# Mutating a minibinder against a Tim44-like protein

The target is a Tim44-like domain-containing protein from Companilactobacillus.

Target sequence: MVPTTTLARAGGSMGSSSTSSSSSTGSDSYYDNYRGYRGYNNFGYNRFTIGDIVVTGFFILFSVYSFKRNRQKKYTPPETYDELTPQINTHFEPFFYQVEDAWTKNDLETLKTLMSPYYYAKQKKIINGYIRNHKIDKMDGLVIIDLQQVMTSSNEKVQVIVTAQARDYFQYDNKTDDYNNQIQEDTNIERFKEIWTLTWKDETNLQLCNIKTIA

Starting binder: SDEEEAENLEIALGIAREAKRIMERGGSDEDLEDTMSMMNYLAELILEARDPAGMYRAVMEVLQ

Co-folded model of the target and the binder:
């Protein structure tokens, strides 16, 4: 499946290759994205049996059928940005730092409480890879530079465009201090921009559903 | 391990609930794409499970 994410993906949601976690992970995302879209390529997908195809096809048809029965309204994408709503203005910045702090510690328990079930499942695979490879994605001097909110219809999904900067690099617990220090010294502070897609769990608690990187 | 299987089941049920909420609320093309991706991921979890039939039944109970 090419990628479940490429077939109908709303733009780079393996952007889970989000920020720091994927500062060097393009190849991993790309590899996952090769699964299945162009039919039955042998690369990595030879493990898919006829049973796999049937179950997958059933679920996809179920989704399409359920949506056709439950159509309620059509969203028009917004063309403008606006100031943060008061609720987002109060709660987003602490939430952003909570997510990034947990990410830089490979802290799956905390991430599970901050992410939607689907997004968490995808991030868990990445973090487990980091743990297996003895690495931690570290961010020195992480600071938010600017926040903008995407104007959306009145559904519960909220999108915030984050401009931030940090020195973002890997550290390895199975390498020498000299090795790790060289990586840090060679890494510059870089500015980055992302779209965070959120829902409200309640009046004060956000839940992260997706991060999409903007060049 | 038994812990890993229990966690995978919990994740699958969480994804199923997330997809169900979206299917009940939305009708946008983006929402359809999101639920299709979630359903594909659920299929992978079920087929990799130690008890695929058991996980399938649990997921379908949530989705109905």
């Amino acid at each position: 499946m090419v990628p479940t994410t490429t077939l109908a993906r709303a733009g780079g949601s393996m952007g889970s290759s989000s920020t720091s976690s994927s500062s060097s992970t393009g190849s991993d995302s790309y590899y996952d994205n090769y699964r299945g879209y162009r039919g039955y390529n042998n690369f990595g997908y030879n493990r898919f049996t006829i049973g796999d195809i049937v179950v997958t096809g059933f679920f996809i048809l179920f989704s399409v059928y359920s949506f056709k029965r439950n159509r309620q309204k059509k969203y028009t994408p917004p063309e403008t940005y606006d100031e943060l709503t008061p609720q987002i203005n109060t709660h987003f910045e602490p939430f952003f730092y909570q997510v990034e702090d947990a990410w830089t510690k490979n802290d799956l328990e905390t991430l599970k409480t901050l992410m939607s079930p689907y997004y968490y499942a995808k991030q868990k695979k990445i973090i487990n890879g980091y743990i297996r490879n003895h690495k931690i994605d570290k961010m020195d001097g992480l600071v938010i530079i600017d926040l903008q909110q995407v104007m959306t219809s009145s559904n519960e999904k909220v999108q915030v465009i984050v401009t931030a900067q940090a020195r973002d690099y890997f550290q390895y617990d199975n390498k020498t201090d000299d090795y790790n220090n060289q990586i840090q010294e060679d890494t510059n502070i870089e500015r980055f921009k992302e779209i965070w897609t959120l829902t409200w769990k309640d009046e004060t608690n956000l839940q992260l559903c997706n991060i999409k990187t903007i060049a | 391990s038994d812990e890993e299987e229990a966690e995978n089941l919990e994740i699958a049920l969480g994804i199923a609930r997330e997809a169900k909420r979206i299917m009940e609320r939305g009708g946008s093309d983006e929402d359809l794409e999101d639920t299709m991706s979630m359903m594909n991921y659920l299929a992978e979890l079920i087929l990799e499970a130690r008890d695929p039939a058991g996980m399938y039944r649990a997921v379908m109970e949530v989705l109905q």

All structures and outcomes here are model predictions, not experimental results.

## 1. Candidate I15M/G27E/L32W/M39Y

The binder's I15 rested on target P117 and Y118, L32 on target V64 and F67, and M39 on target F59, while loop residue G27 grazed target F67, R71 and K73. With these mutations, predicted binding worsened sharply. No reliable pose emerged. Larger side chains may have crowded the interface, but none could be singled out.

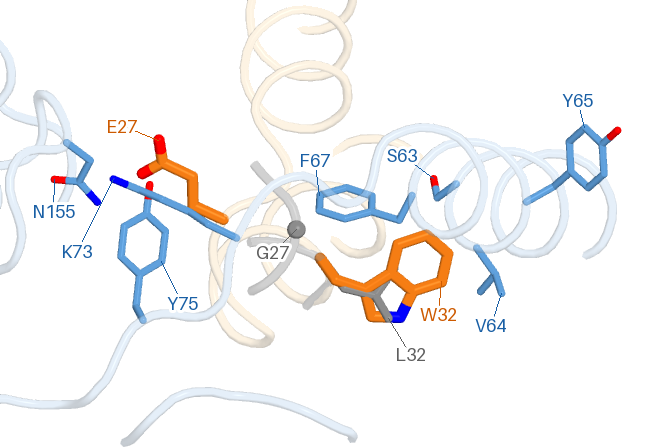
L32W and G27E overlaid on the earlier pose near target V64, F67 and K73, with old side chains gray, new ones orange and target residues blue. Throughout, dashed lines are the polar contacts of just the one model drawn; only those that persist from model to model count as bonds in the text.

## 2. Candidate G26H/E30P/L32R/L42V

Apart from L32's packing, these positions offered little: G26 brushed target F67 and N70, L42 brushed target F59, and E30 had no stable partner. Compared with the starting binder, the candidate showed a large loss of predicted affinity. R32 hydrogen-bonded to target N70 in a shifted pose. Giving up hydrophobic packing probably hurt, and proline may have strained helix 2.

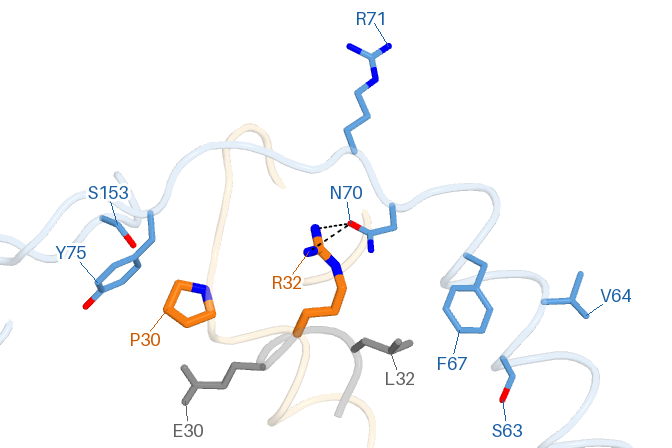
L32R and E30P near target F67, N70 and S153.

## 3. Candidate I11P/E33F/Y41F

Y41 lay against target Y118, A121 and K125, I11 skimmed target Y120, A121 and K124, and E33 had no lasting contact. Against the current lead, this variant lost heavily on predicted affinity. F41 kept the tyrosine's contacts, but binder E10 lost its salt bridge to target K112. Proline, which lacks the backbone NH a helix needs, was the likelier culprit.

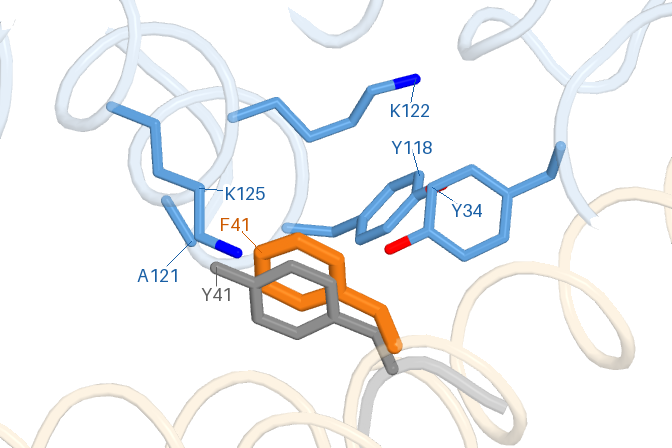
Y41F beside target Y118, A121, K122 and K125.

## 4. Candidate E10Q/D34E/L47V

E10 paired with target K112, L47 sat on target D52 and V55, and D34 had no regular partner. Predicted affinity afterward was reduced. Q10 and V47 both fell out of contact, which may explain the drop. E34 reached target K157, but only as binder D31 lost that same salt bridge.

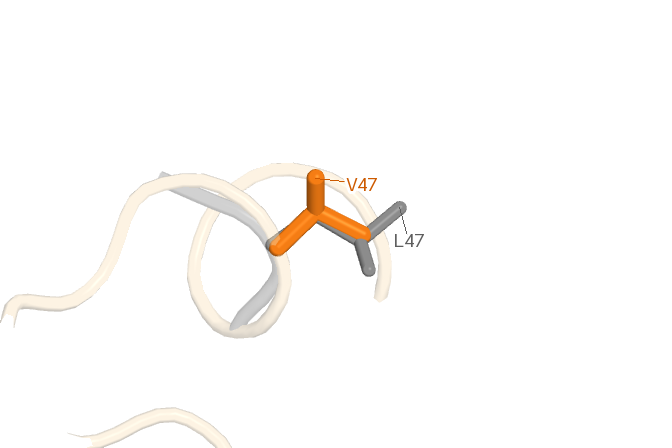
L47V, with the old binder overlaid on the new pose and no target residue near enough to draw.

## 5. Candidate E24R/S37E/Y41F/L47Q

S37 and Y41 shared target Y118, L47 touched target D52 and V55, and E24 grazed target N70. With these mutations, predicted binding roughly held. F41 preserved the packing and Q47 hydrogen-bonded to target D52, perhaps offsetting E37's looser contact. The hydroxyl of Y41 appeared dispensable.

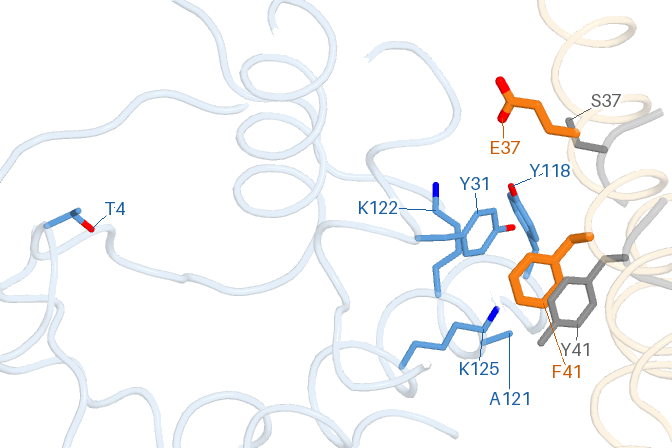
Y41F and S37E near target Y118, A121 and K125.

## 6. Candidate E18F/E33L/A43N

E18 hydrogen-bonded to target S116 and the backbone of target Y118. A43 nestled against target V55, T56 and F59, and E33 was unengaged. Relative to the current lead, predicted affinity fell steeply. The model found no convincing pose. Phenylalanine cannot make glutamate's hydrogen bonds, and asparagine may have fitted poorly into alanine's largely nonpolar niche.

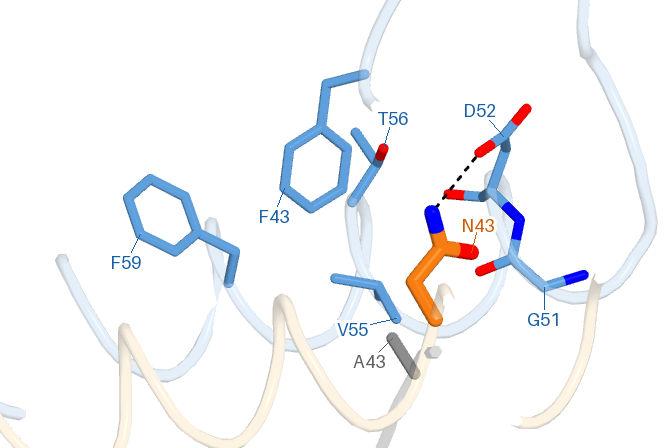
A43N near target V55, T56 and F59.

## 7. Candidate G14N/G27E/S28A/M38L

M38 leaned on target Y118. G14 lightly touched target P117, while G27 and S28 lay at the edge of target F67. This variant lost by a wide margin on predicted affinity, and its placement was uncertain. As in candidate 1, replacing G27 may have restricted the loop, though that mutation was never tested alone.

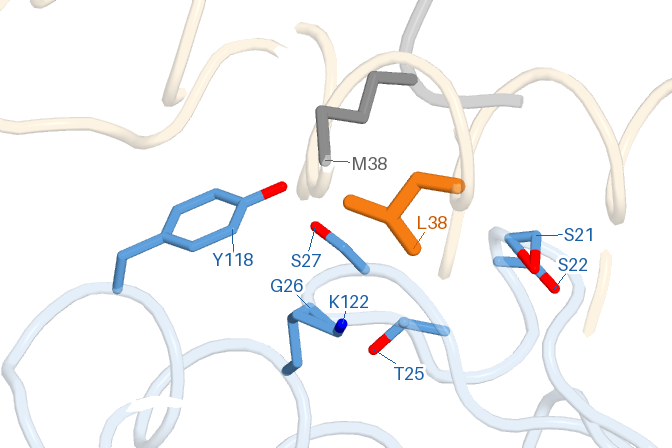
M38L near target Y118 and K122.

## 8. Candidate S37A/M38H/Y41M

All three original residues pressed on target Y118, with Y41 extending to target A121 and K125. Predicted affinity improved, and this became the current lead.

The replacements all stayed on target Y118, and M41 added target K122. As the pose shifted, binder E7 gained a salt bridge to target K112, N8 a hydrogen bond to target K124, and I11 packing on target Y120. Binder M23 left target F67, and D31 left target K157. Flexible methionine and compact alanine may have let helix 1 settle closer, but the credit belonged to the set.

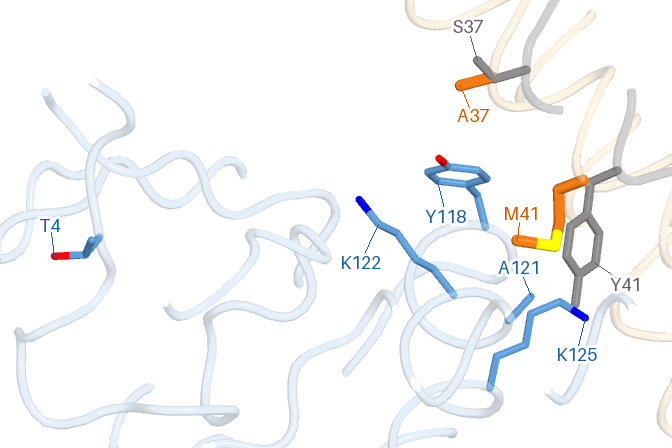
Y41M and S37A against target Y118, A121, K122 and K125.

## 9. Candidate E18Q/R25S/M60I

In the new lead, E18 rested on target P117 and hydrogen-bonded to the target's Y118 backbone. R25 paired with target E156, and M60 touched target F58. With these mutations, predicted binding worsened greatly. Q18 made only glancing contacts, and S25 and I60 made no steady ones. Glutamine is nearly glutamate's shape, so the charged hydrogen-bond acceptor may have mattered.

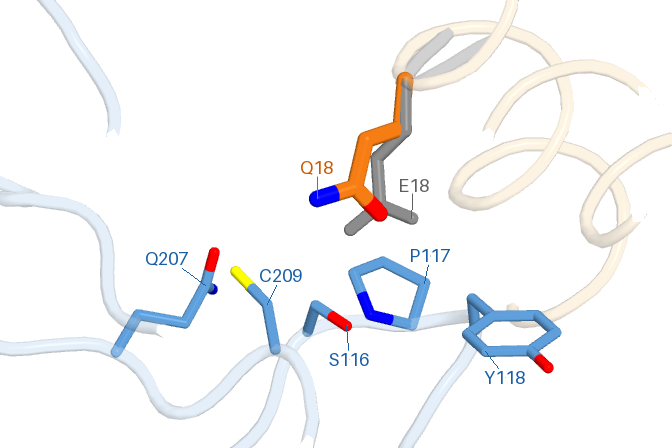
E18Q near target S116, P117 and Y118, with the old binder overlaid on the new pose.

## 10. Candidate R25N/L32V/T35V/E44S

R25 paired with target E156 but also sat near the like-charged target K157. L32 touched target F67, T35 target S63, and E44 formed a salt bridge with target K125. Compared with the current lead, the candidate gained predicted affinity and replaced it.

Both valines packed on target F67, with V32 also reaching target R71. N25 made a backbone hydrogen bond with target K74, S44 hydrogen-bonded to target K125, and binder D34 paired with target K157, though packing on target F58 and F62 was lost. Compact hydrophobic groups around the aromatic ring, plus relief of charge repulsion, plausibly contributed.

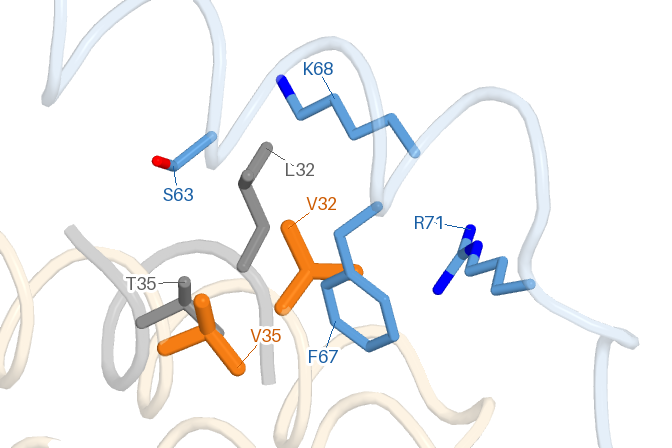
L32V and T35V beside target F67 and R71.

## 11. Candidate S28T/M39L/L47W/V59M

S28 made a backbone hydrogen bond with target R71. M39 lay on target F59 and S63, L47 on target F48, and binder V59 grazed target F59. Against the current lead, this variant about tied on predicted affinity. L39 moved to target F58 and F62, and W47 to target R47 and G51. New contacts seemingly balanced lost ones, and the lead stayed.

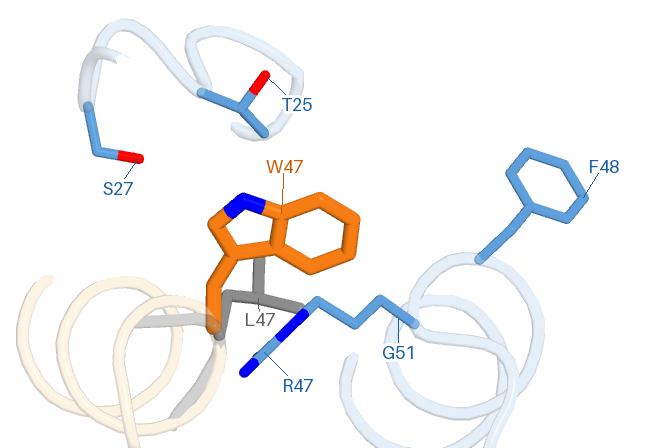
L47W near target R47, F48 and G51, with the old binder overlaid on the new pose.

## 12. Candidate I11L/N40S/R50H

I11 packed against target Y120, while N40 and R50 only brushed target I60 and R47, respectively. Predicted affinity was greatly reduced, with no trustworthy pose. Isoleucine's particular shape may have mattered, but the contacts did not explain so large a drop.

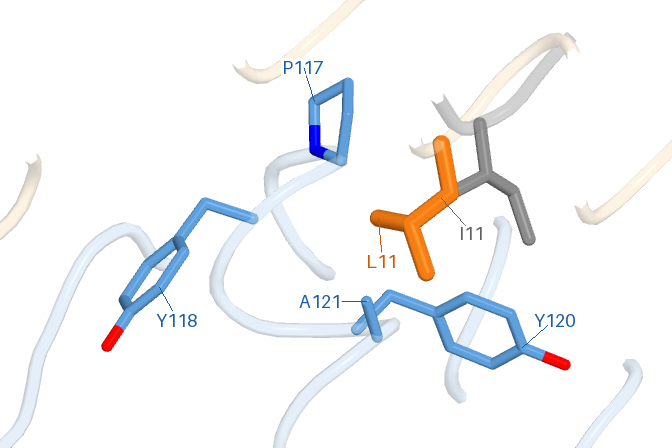
I11L overlaid on the earlier pose near target Y120 and A121.

## 13. Candidate V35S/M36W/A43G/M60Y

V35, M36, A43 and M60 sat on target F67, V64, I60 and F59, respectively. With these mutations, predicted binding worsened. S35 moved to target F62 and W36 to target F59, while G43 lost contact and Y60 merely grazed target L61. Changing side-chain sizes probably spoiled the fit along this hydrophobic helix.

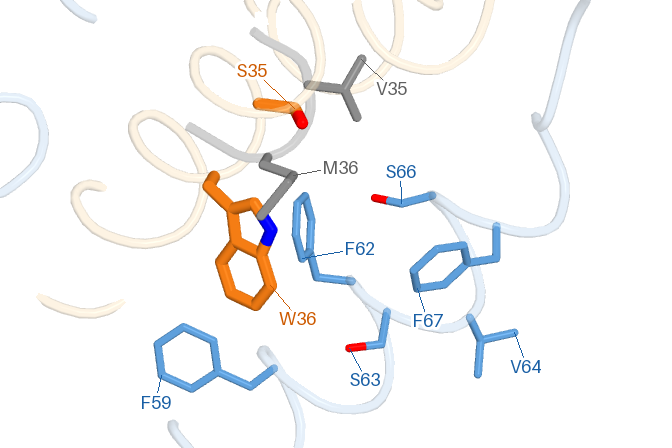
M36W and V35S near target F59, F62, V64 and F67.

## 14. Candidate E10I/G14D/Y56I

E10 paired with target K112, G14 skimmed target P117, and Y56 covered target V55 and F59. Compared with the current lead, predicted affinity hardly changed, so the mutations were not kept. I10 and I56 disengaged, but D14 packed on target P117 and binder R21 paired with target E156, possibly compensating.

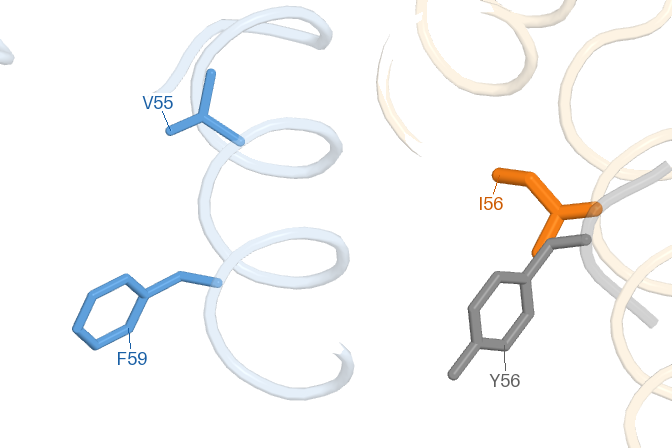
Y56I near target V55 and F59.

## 15. Candidate E18I/H38V/S44Q

E18 engaged target P117 and the Y118 backbone, H38 rested on target Y118, and S44 hydrogen-bonded to target K125. This variant lost heavily on predicted affinity and had no dependable pose. Removing E18's hydrogen bond was again a suspect, although valine may also have covered the tyrosine poorly.

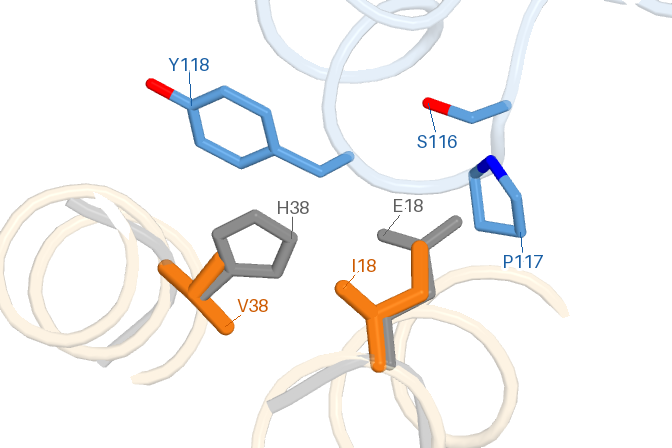
E18I and H38V overlaid on the earlier pose near target S116, P117 and Y118.

## 16. Candidate V32L/H38M/M41R

V32 touched target F67 and R71, H38 target Y118, and M41 spanned target Y118, A121, K122 and K125. Predicted affinity dropped sharply. L32 moved to target F62, Y65 and S66. M38 and R41 packed only on target Y118, and binder E48 lost its salt bridge to target K125. Since the other two mutations restored starting residues, arginine's positive charge beside the target lysines was the likeliest problem.

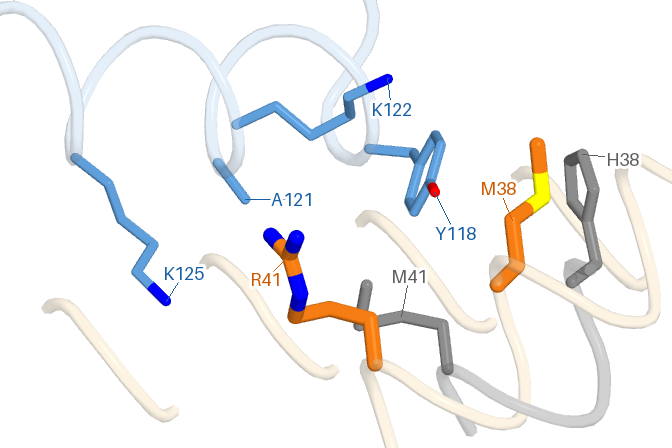
M41R and H38M near target Y118, A121, K122 and K125.

## The resulting design

Candidate 10 was the best overall, carrying R25N/L32V/T35V/S37A/M38H/Y41M/E44S. Its predicted binding was far better than the starting binder's, and its interface was modelled with confidence.

Final binder: SDEEEAENLEIALGIAREAKRIMENGGSDEDVEDVMAHMNMLASLILEARDPAGMYRAVMEVLQ

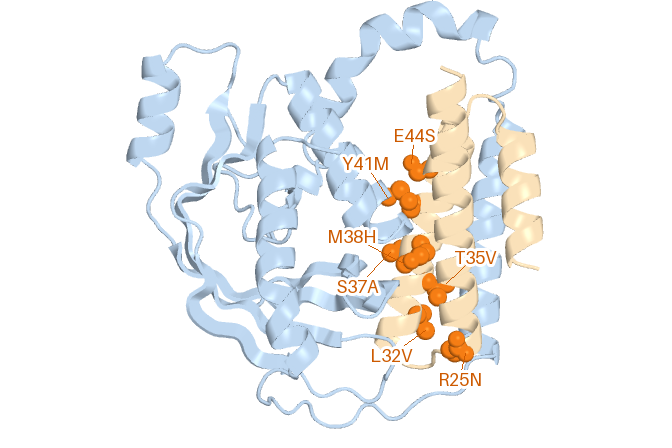
The final complex, with the target pale blue, the binder pale orange and side chains that differ from the start as orange spheres.

## What this target wants

Mutations always came in groups, so single-position preferences remain inferences. Around target P117–K125, the predictions favored I11, I15, small A37, H38 and flexible, uncharged M41 for packing, with E18 accepting a backbone hydrogen bond from target Y118. Every candidate that replaced E18 fared far worse.

Along the target's V55–F67 stretch, they favored modest hydrophobic side chains: V32 and V35 on target F67, then M36, M39 and A43. Acidic binder residues E7, D29, D34 and E48 complemented the target's lysines and R71. Positions 10, 47 and 56 were more forgiving.

The predictions argued against helix prolines, glutamate at loop position 27, tryptophan or arginine at 32, and positive charge at 41 beside the target's lysines.